Minibinder variants against a stress-response A/B barrel domain-containing protein

The target was a bacterial stress-response A/B barrel domain-containing protein.

Target sequence: MMIRHCVLLKFHSDTSEEIMEAAADGIRSLPGYIPEIAMYSVGFDAKLRDDNYDLAVVGDFASPEDYLVYASHPKHLEVISELLAPYLSGRSAVQYEWNSE

Starting binder sequence: SKVEKLLKELKKLLEENFPDEGSFIILLLEYVTLLFEAGDYAKAFKTAKILAEAVKRNPPPQAEKILSVIEQIIKLLDKLRKIQGLSSNKKNQ

The two are predicted to dock like this:
């Protein structure tokens, strides 16, 4: 059993491309600090439909406990607070159980 | 300390007013607390202001009470960071 964490992020409309890229790069750096992340995928929306969110983050964790370690990890808190929080207009998330086999 | 008591009070208020989908606000508070405990009052002050702005942008039912507590925390952190800066300057002289 694995936990898959899925997050959709929407930036405030006046957020520059440079700020959005820095936020994404900060998020992409987290596996280097947080060994509990078993898989991590970060991607900007491809603009295939109107009204989509801007950025997606998917992470896999071996257990709910590993997800909780990630959620409260100091590096995760730093990235969220300094690079995302000032610029976000929306966030939606789900964590679901799945079998890797 | 007075800041520790206010942070605990704020945590309870935020948990009552922001359900799981709004837990991003809770993570901001966790970072303020972590920074305060590490003695990084400048970053704690900056992060507490970000937290106040986040609450103002999506005000919950108890927004006035929450913001009052945050403003008290901001004032105390501002004092602590200024004292910390003065102590550093005196050591360098």
């Amino acid at each position: 059993m694995m936990i898959r964490h899925c997050v959709l992020l929407k930036f405030h409309s006046d957020t520059s491309e440079e700020i959005m890229e820095a936020a994404a790069d900060g998020i992409r750096s987290l596996p280097g600090y947080i060994p509990e992340i078993a898989m991590y995928s970060v991607g900007f929306d491809a603009k295939l439909r109107d009204d989509n969110y801007d950025l997606a983050v998917v992470g896999d964790f071996a257990s709910p406990e590993d997800y909780l370690v990630y959620a409260s990890h100091p590096k995760h808190l730093e990235v969220i607070s300094e690079l995302l929080a000032p610029y976000l207009s929306g966030r939606s998330a789900v964590q679901y159980e799945w079998n890797s086999e | 300390s007075k800041v520790e008591k206010l942070l605990k009070e704020l945590k309870k208020l935020l948990e009552e007013n922001f359900p799981d989908e709004g837990s991003f606000i809770i993570l901001l508070l966790e970072y303020v607390t972590l920074l305060f405990e590490a003695g990084d009052y400048a970053k704690a002050f900056k992060t507490a202001k970000i937290l106040a702005e986040a609450v103002k942008r999506n005000p919950p039912p108890q927004a006035e009470k929450i913001l009052s507590v945050i403003e008290q925390i901001i004032k105390l952190l501002d004092k602590l960071r200024k004292i910390q800066g003065l102590s550093s300057n005196k050591k360098n002289q």

All structures and changes in binding described here were predicted computationally, and none was measured at the bench.

The first variant, D20P, left predicted affinity about the same as that of the starting design. This binder loop position made no stable contact with the target as either aspartate or proline, and the starting design remained the baseline.

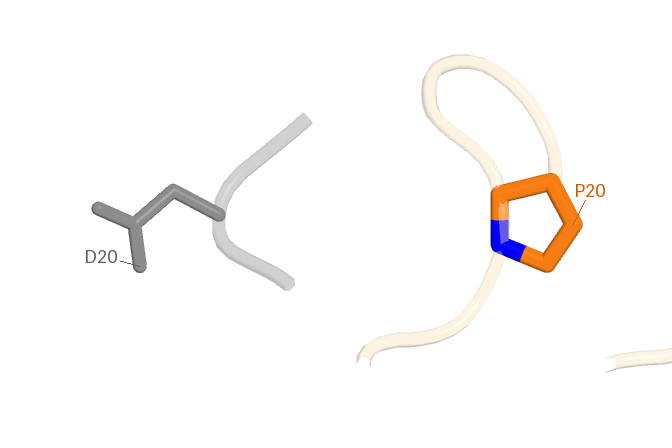
D20P, with the old binder overlaid on the new pose, the old side chain in gray and the new one in orange; target residues, blue in the close-ups, are too distant to appear here. Here and below, any dashes link polar atoms that lie close in one sampled model; only those that persist from model to model count as bonds in the text.

E21D+F24W had higher predicted affinity and became the baseline. In binder helix 2, F24 had rested against target I80, L84, A85, L88 and R91, whereas the larger tryptophan traded I80 and L84 for the strand residues S89 and G90. The shorter D21 lost a marginal contact with target R91 and S92. Elsewhere, binder R57 gained a salt bridge to target D14, and binder E30 lost its hydrogen bond to target S72. The improvement could not be assigned to either substitution alone.

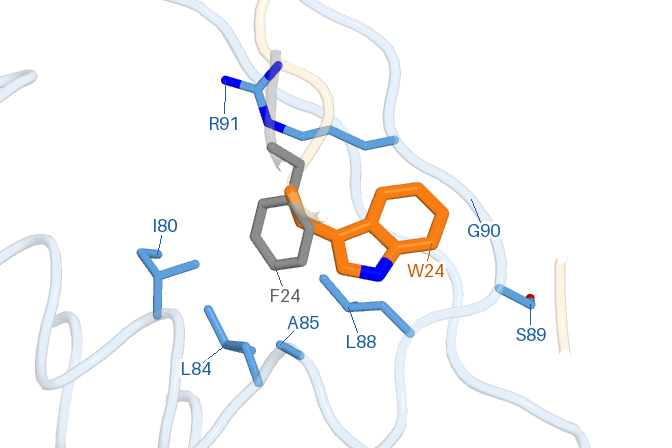
F24W among target I80, L84, A85, L88, S89, G90 and R91.

The predicted effect of L27M was strongly positive, and it was carried forward. Leucine at this helix 2 position had contacted target L77 and I80; methionine kept both and also reached H76. Its longer, unbranched side chain may have fitted this largely hydrophobic face of the target helix more closely.

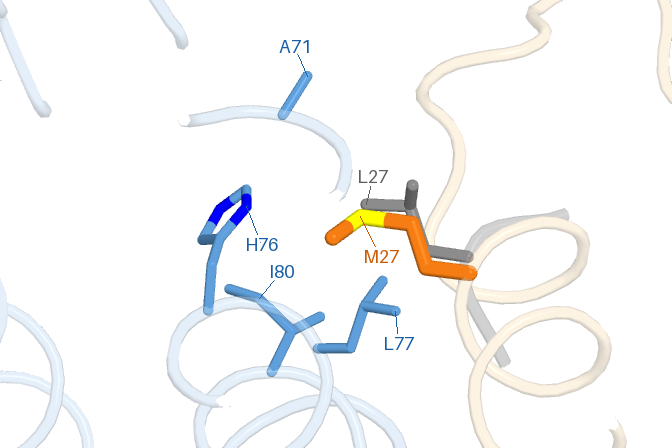
L27M beside target A71, H76, L77 and I80.

G22Q+W24F+M27E+Y31A was predicted to be severely damaging. The binder could not be placed reliably on the target, so its new contacts were unknown. In the baseline, binder M27 and Y31 had together covered much of the target helix from H76 to E82. Putting a charge at one and removing the ring from the other plausibly undermined that packing, although neither substitution was tested alone.

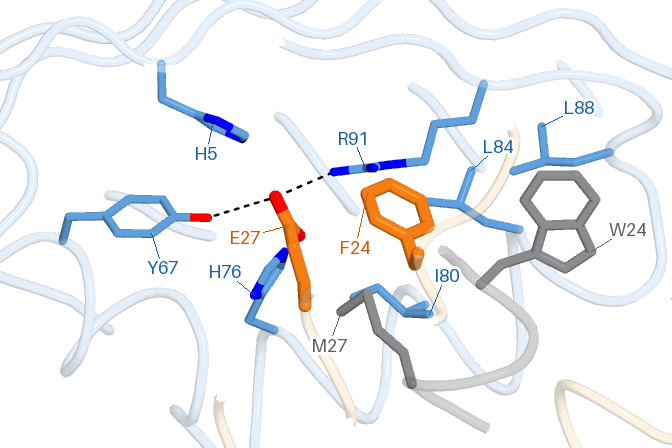
W24F and M27E, with target residues including H76, I80, L84, L88 and R91.

Predicted affinity was much lower with R57S. From binder helix 3, the arginine had lain against target H12 and formed a salt bridge with D14. The short, neutral serine held neither contact, and binder W24 also came away from target S89 and G90. This suggested that the long, positively charged side chain anchored the binder to the target loop.

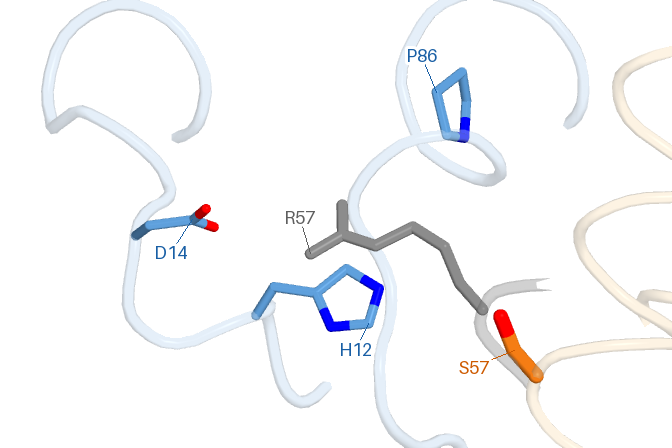
R57S with target H12, D14 and P86.

L28V+L34Q+A54V was predicted to be advantageous and replaced the baseline. In helix 2, V28 kept target S81 but gave up A85, while V54 in helix 3 packed against A85, which alanine had only grazed. Q34 exchanged leucine's contact with target P74 for a hydrogen bond to the S72 backbone. Binder E30 also settled against target S72 and binder K43 gained a salt bridge to target E78, while binder Y31 lost its hydrogen bond to target E82. The individual contributions were not separated.

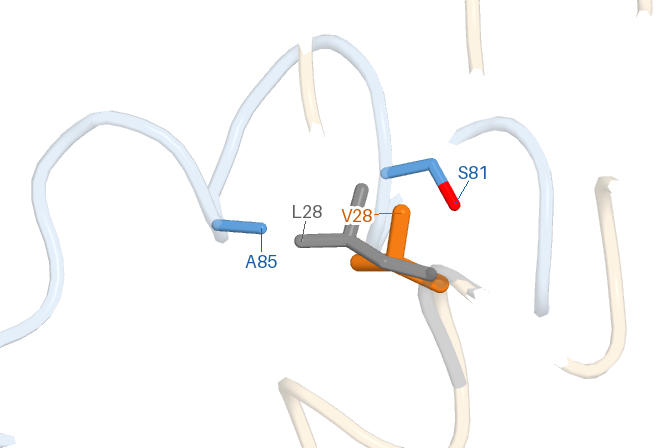
L28V next to target S81 and A85.

D21R+K46E+V54I+R57W had a negative predicted effect. W57 still lay against target H12, but lost arginine's salt bridge to D14 and its hydrogen bond to the P86 backbone. Hydrogen bonds from binder S23 to target R91 and from binder N58 to target H12 also disappeared. I54 retained target A85, and neither R21 nor E46 made a lasting contact. Loss of the charge at position 57 was a likely contributor, in line with R57S.

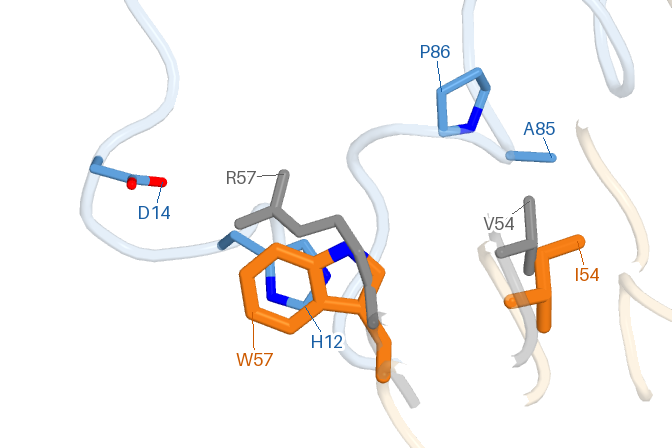
R57W and V54I with target H12, D14, A85 and P86.

With E30Y+Y31W+K46R+R57M, predicted affinity was far lower than the baseline's. M57 kept only target H12, and binder N58 again lost its hydrogen bond to that residue. In helix 2, Y30 stayed on target L77 but no longer engaged S72, while W31 extended to target P74. R46 remained off the interface. Whatever the larger ring at position 31 offered, it apparently did not offset the lost polar contacts.

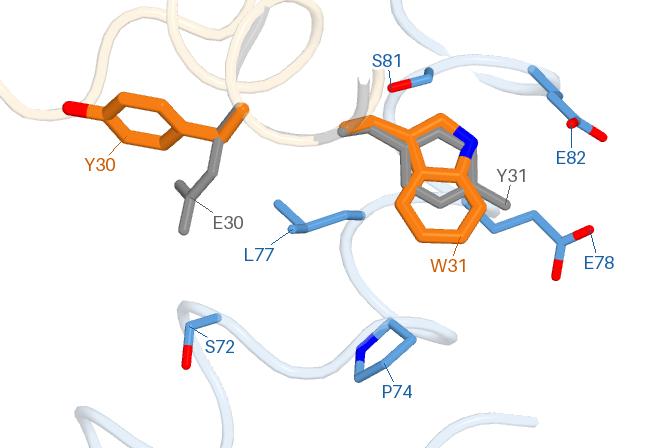
Y31W and E30Y along target S72, P74, L77, E78, S81 and E82.

D21E+W24F, which restored the starting residues at both positions, was predicted to be tolerated, with no clear gain, and the baseline stayed as it was. F24 now occupied tryptophan's site on target A85, L88, S89 and R91 and also touched G90, while E21 only brushed target R91. In this background, either ring seemed able to cover the target strand.

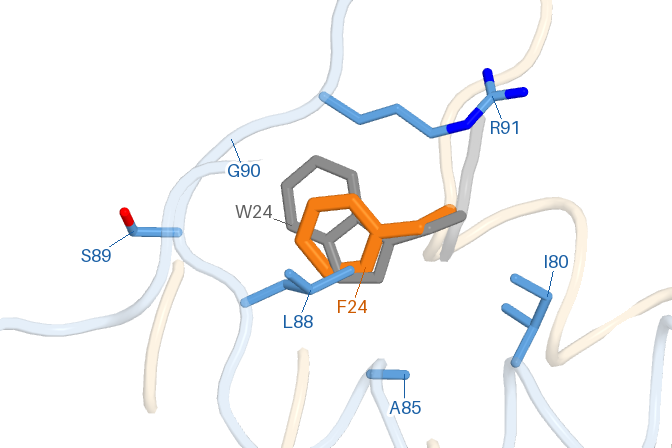
W24F among target I80, A85, L88, S89, G90 and R91.

The predicted effect of G22H was neutral, and it was not kept. The loop glycine had made no persistent contact, and histidine only skimmed target S89 and R91. A hydrogen bond appeared between the backbones of binder D21 and target R91, without evident benefit.

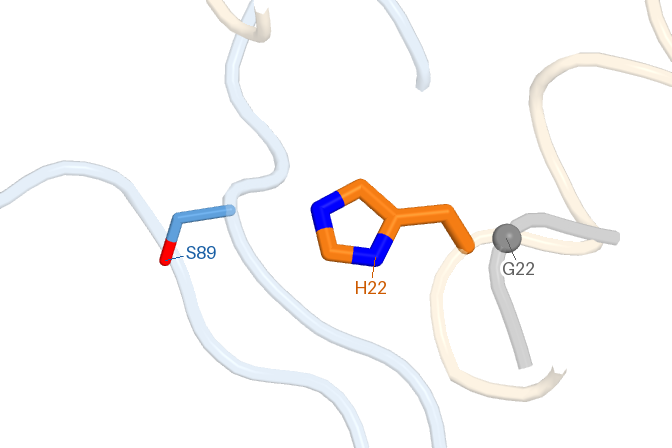
G22H near target S89.

W24F+M27E+E30Y+Y31A lowered predicted affinity sharply. E27 formed a salt bridge with target R91 and kept I80, but lost methionine's contacts with H76 and L77. Y30 and A31 scarcely reached the target helix, and F24 shifted toward target L9, I80 and L84. The new salt bridge, and a new contact between binder Q34 and target P74, seemed poor compensation for the packing lost around target L77.

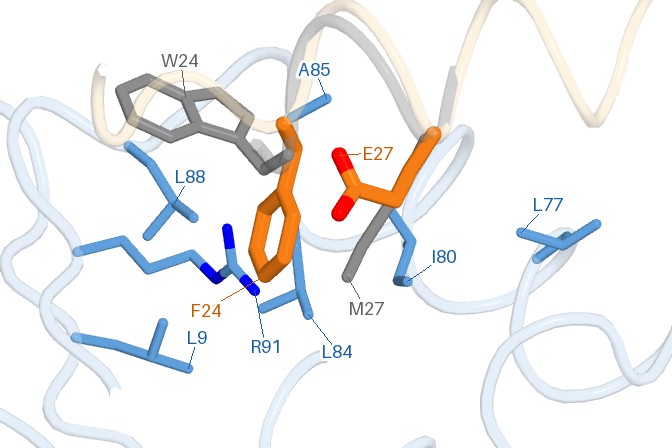
W24F and M27E with target L9, L77, I80, L84, A85, L88 and R91.

K43M+K46I+R57K was predicted to be highly damaging. In helix 3, the uncharged M43 lost lysine's salt bridges to target E78 and E82, while position 46 remained out of contact. K57 kept a positive charge but left target H12, D14 and P86 for S81. Binder W24 also lost target S89, and binder E30 lost target S72. Charge alone may not replace arginine's reach and hydrogen-bonding geometry, although the simultaneous loss of K43 left this uncertain.

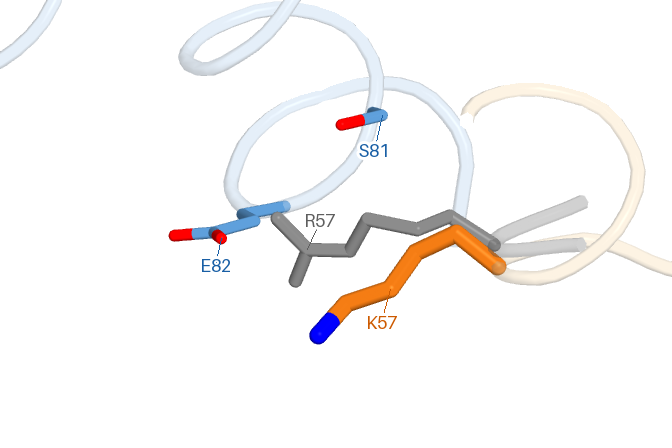
R57K with target S81 and E82, the old binder overlaid on the new pose.

D21E alone made little difference to predicted affinity and was not adopted. Aspartate had been at the very edge of contact with target R91 and S92, and glutamate made no stable contact, so there appeared to be little to lose.

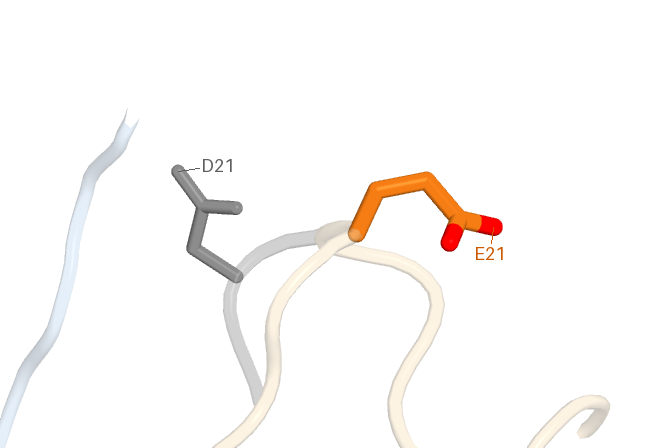
D21E, with the old binder overlaid on the new pose and no target residue near enough to draw.

For D21I+W24Y+V54I, the predicted effect was negative. I21 gained a contact with target G90 and I54 added target P86, but Y24 moved off target A85 and S89 toward L9, I80 and L84. Binder E30 also lost its hydrogen bond to target S72. The tyrosine hydroxyl may have been poorly suited to those nonpolar neighbours, but its effect was not isolated.

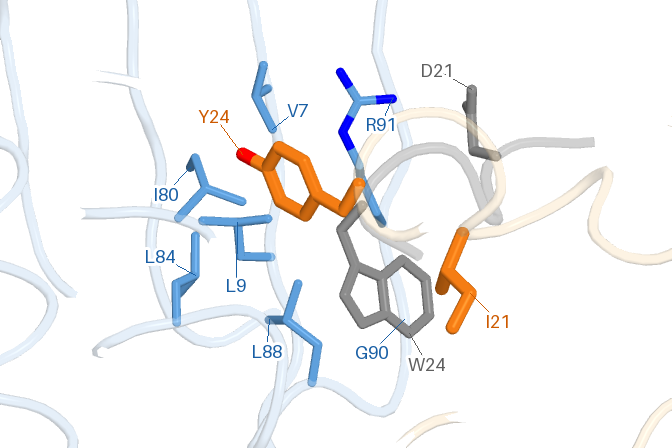
W24Y and D21I with target V7, L9, I80, L84, L88, G90 and R91.

V28A+E30Y+K43E+I50M gave much lower predicted affinity. Reversing the charge at position 43 removed the salt bridges to target E78 and E82 and put a carboxylate near E82, where it was probably repelled. A28 hardly reached target S81, Y30 lost target S72, and M50 in helix 3 traded target E82 for A85. Binder S23 and N58 lost their hydrogen bonds to target R91 and H12, although others formed from the binder G22 backbone to target R91 and from binder Y31 to target E82.

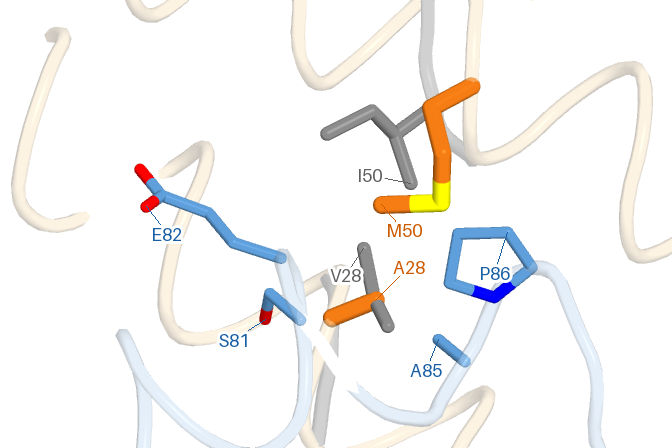
I50M and V28A beside target S81, E82, A85 and P86.

F18V+D20P+D21E+W24F gave higher predicted affinity and became the baseline. In the binder loop, V18 stayed out of contact, P20 lightly touched target R91, and the E21 backbone formed a hydrogen bond with the R91 backbone. F24 covered target A85 and L88 through R91, and binder M27 also reached R91, while binder E30 lost target S72. D20P and D21E+W24F had each been neutral earlier, so the gain may have come from F18V or from a combined effect on loop shape. The contacts did not settle which.

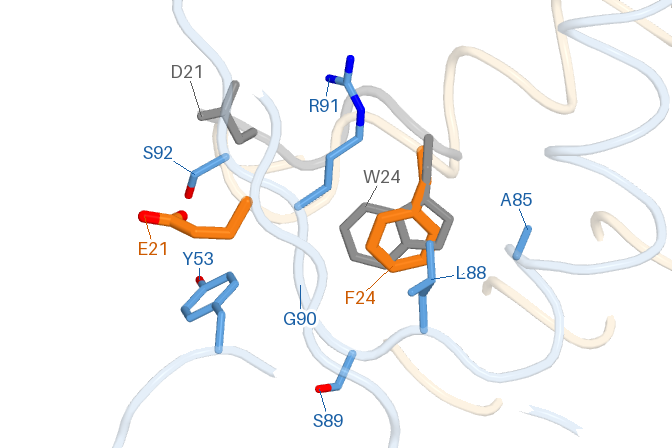
W24F and D21E with target Y53, A85 and L88 through S92.

V54F was predicted to be damaging and was not kept. Valine had fitted against target A85, whereas phenylalanine only grazed A85 and L88. Binder F24 lost target S89 and G90, and binder S23 lost its hydrogen bond to target R91, although binder E30 and I50 regained target S72 and P86, respectively. The ring was probably too bulky for this site and shifted the binder away from the strand.

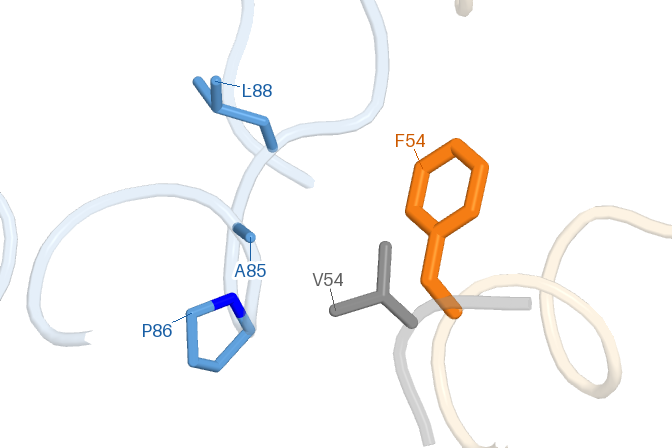
V54F beside target A85, P86 and L88.

The best design overall was the baseline produced by F18V+D20P+D21E+W24F. Its net difference from the start was F18V+D20P+L27M+L28V+L34Q+A54V. Its predicted affinity was far higher than the starting design's, and its interface was modelled with confidence.

Final binder sequence: SKVEKLLKELKKLLEENVPPEGSFIIMVLEYVTQLFEAGDYAKAFKTAKILAEVVKRNPPPQAEKILSVIEQIIKLLDKLRKIQGLSSNKKNQ

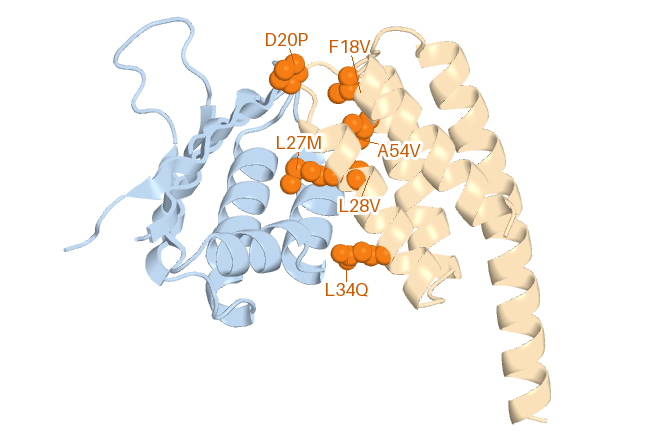
The final complex, with the target in pale blue, the binder in pale orange and side chains that differ from the start as orange spheres.

Taken together, the predictions favored a hydrophobic centre flanked by positive charges. The clearest evidence was for methionine at binder position 27, against target L77 and I80, and arginine at 57, against target H12 and D14. A compact side chain at 54, such as valine, suited target A85, and either phenylalanine or tryptophan at 24 suited the target surface from A85 to R91. Support for binder Y31 on target L77 and E78, binder K43 opposite target E78 and E82, and binder V28 and Q34 came only from combined substitutions. Hydrogen bonds from binder S23 and the E21 backbone to target R91, and from binder N58 to target H12 and L88, completed the modelled interface.

The predictions disfavored replacing binder R57 or placing a bulky ring at 54. Variants that combined an acid at 27 with alanine at 31, removed or reversed the charge at 43, or carried tyrosine at 24 or 30 also had lower predicted affinity, though always alongside other substitutions.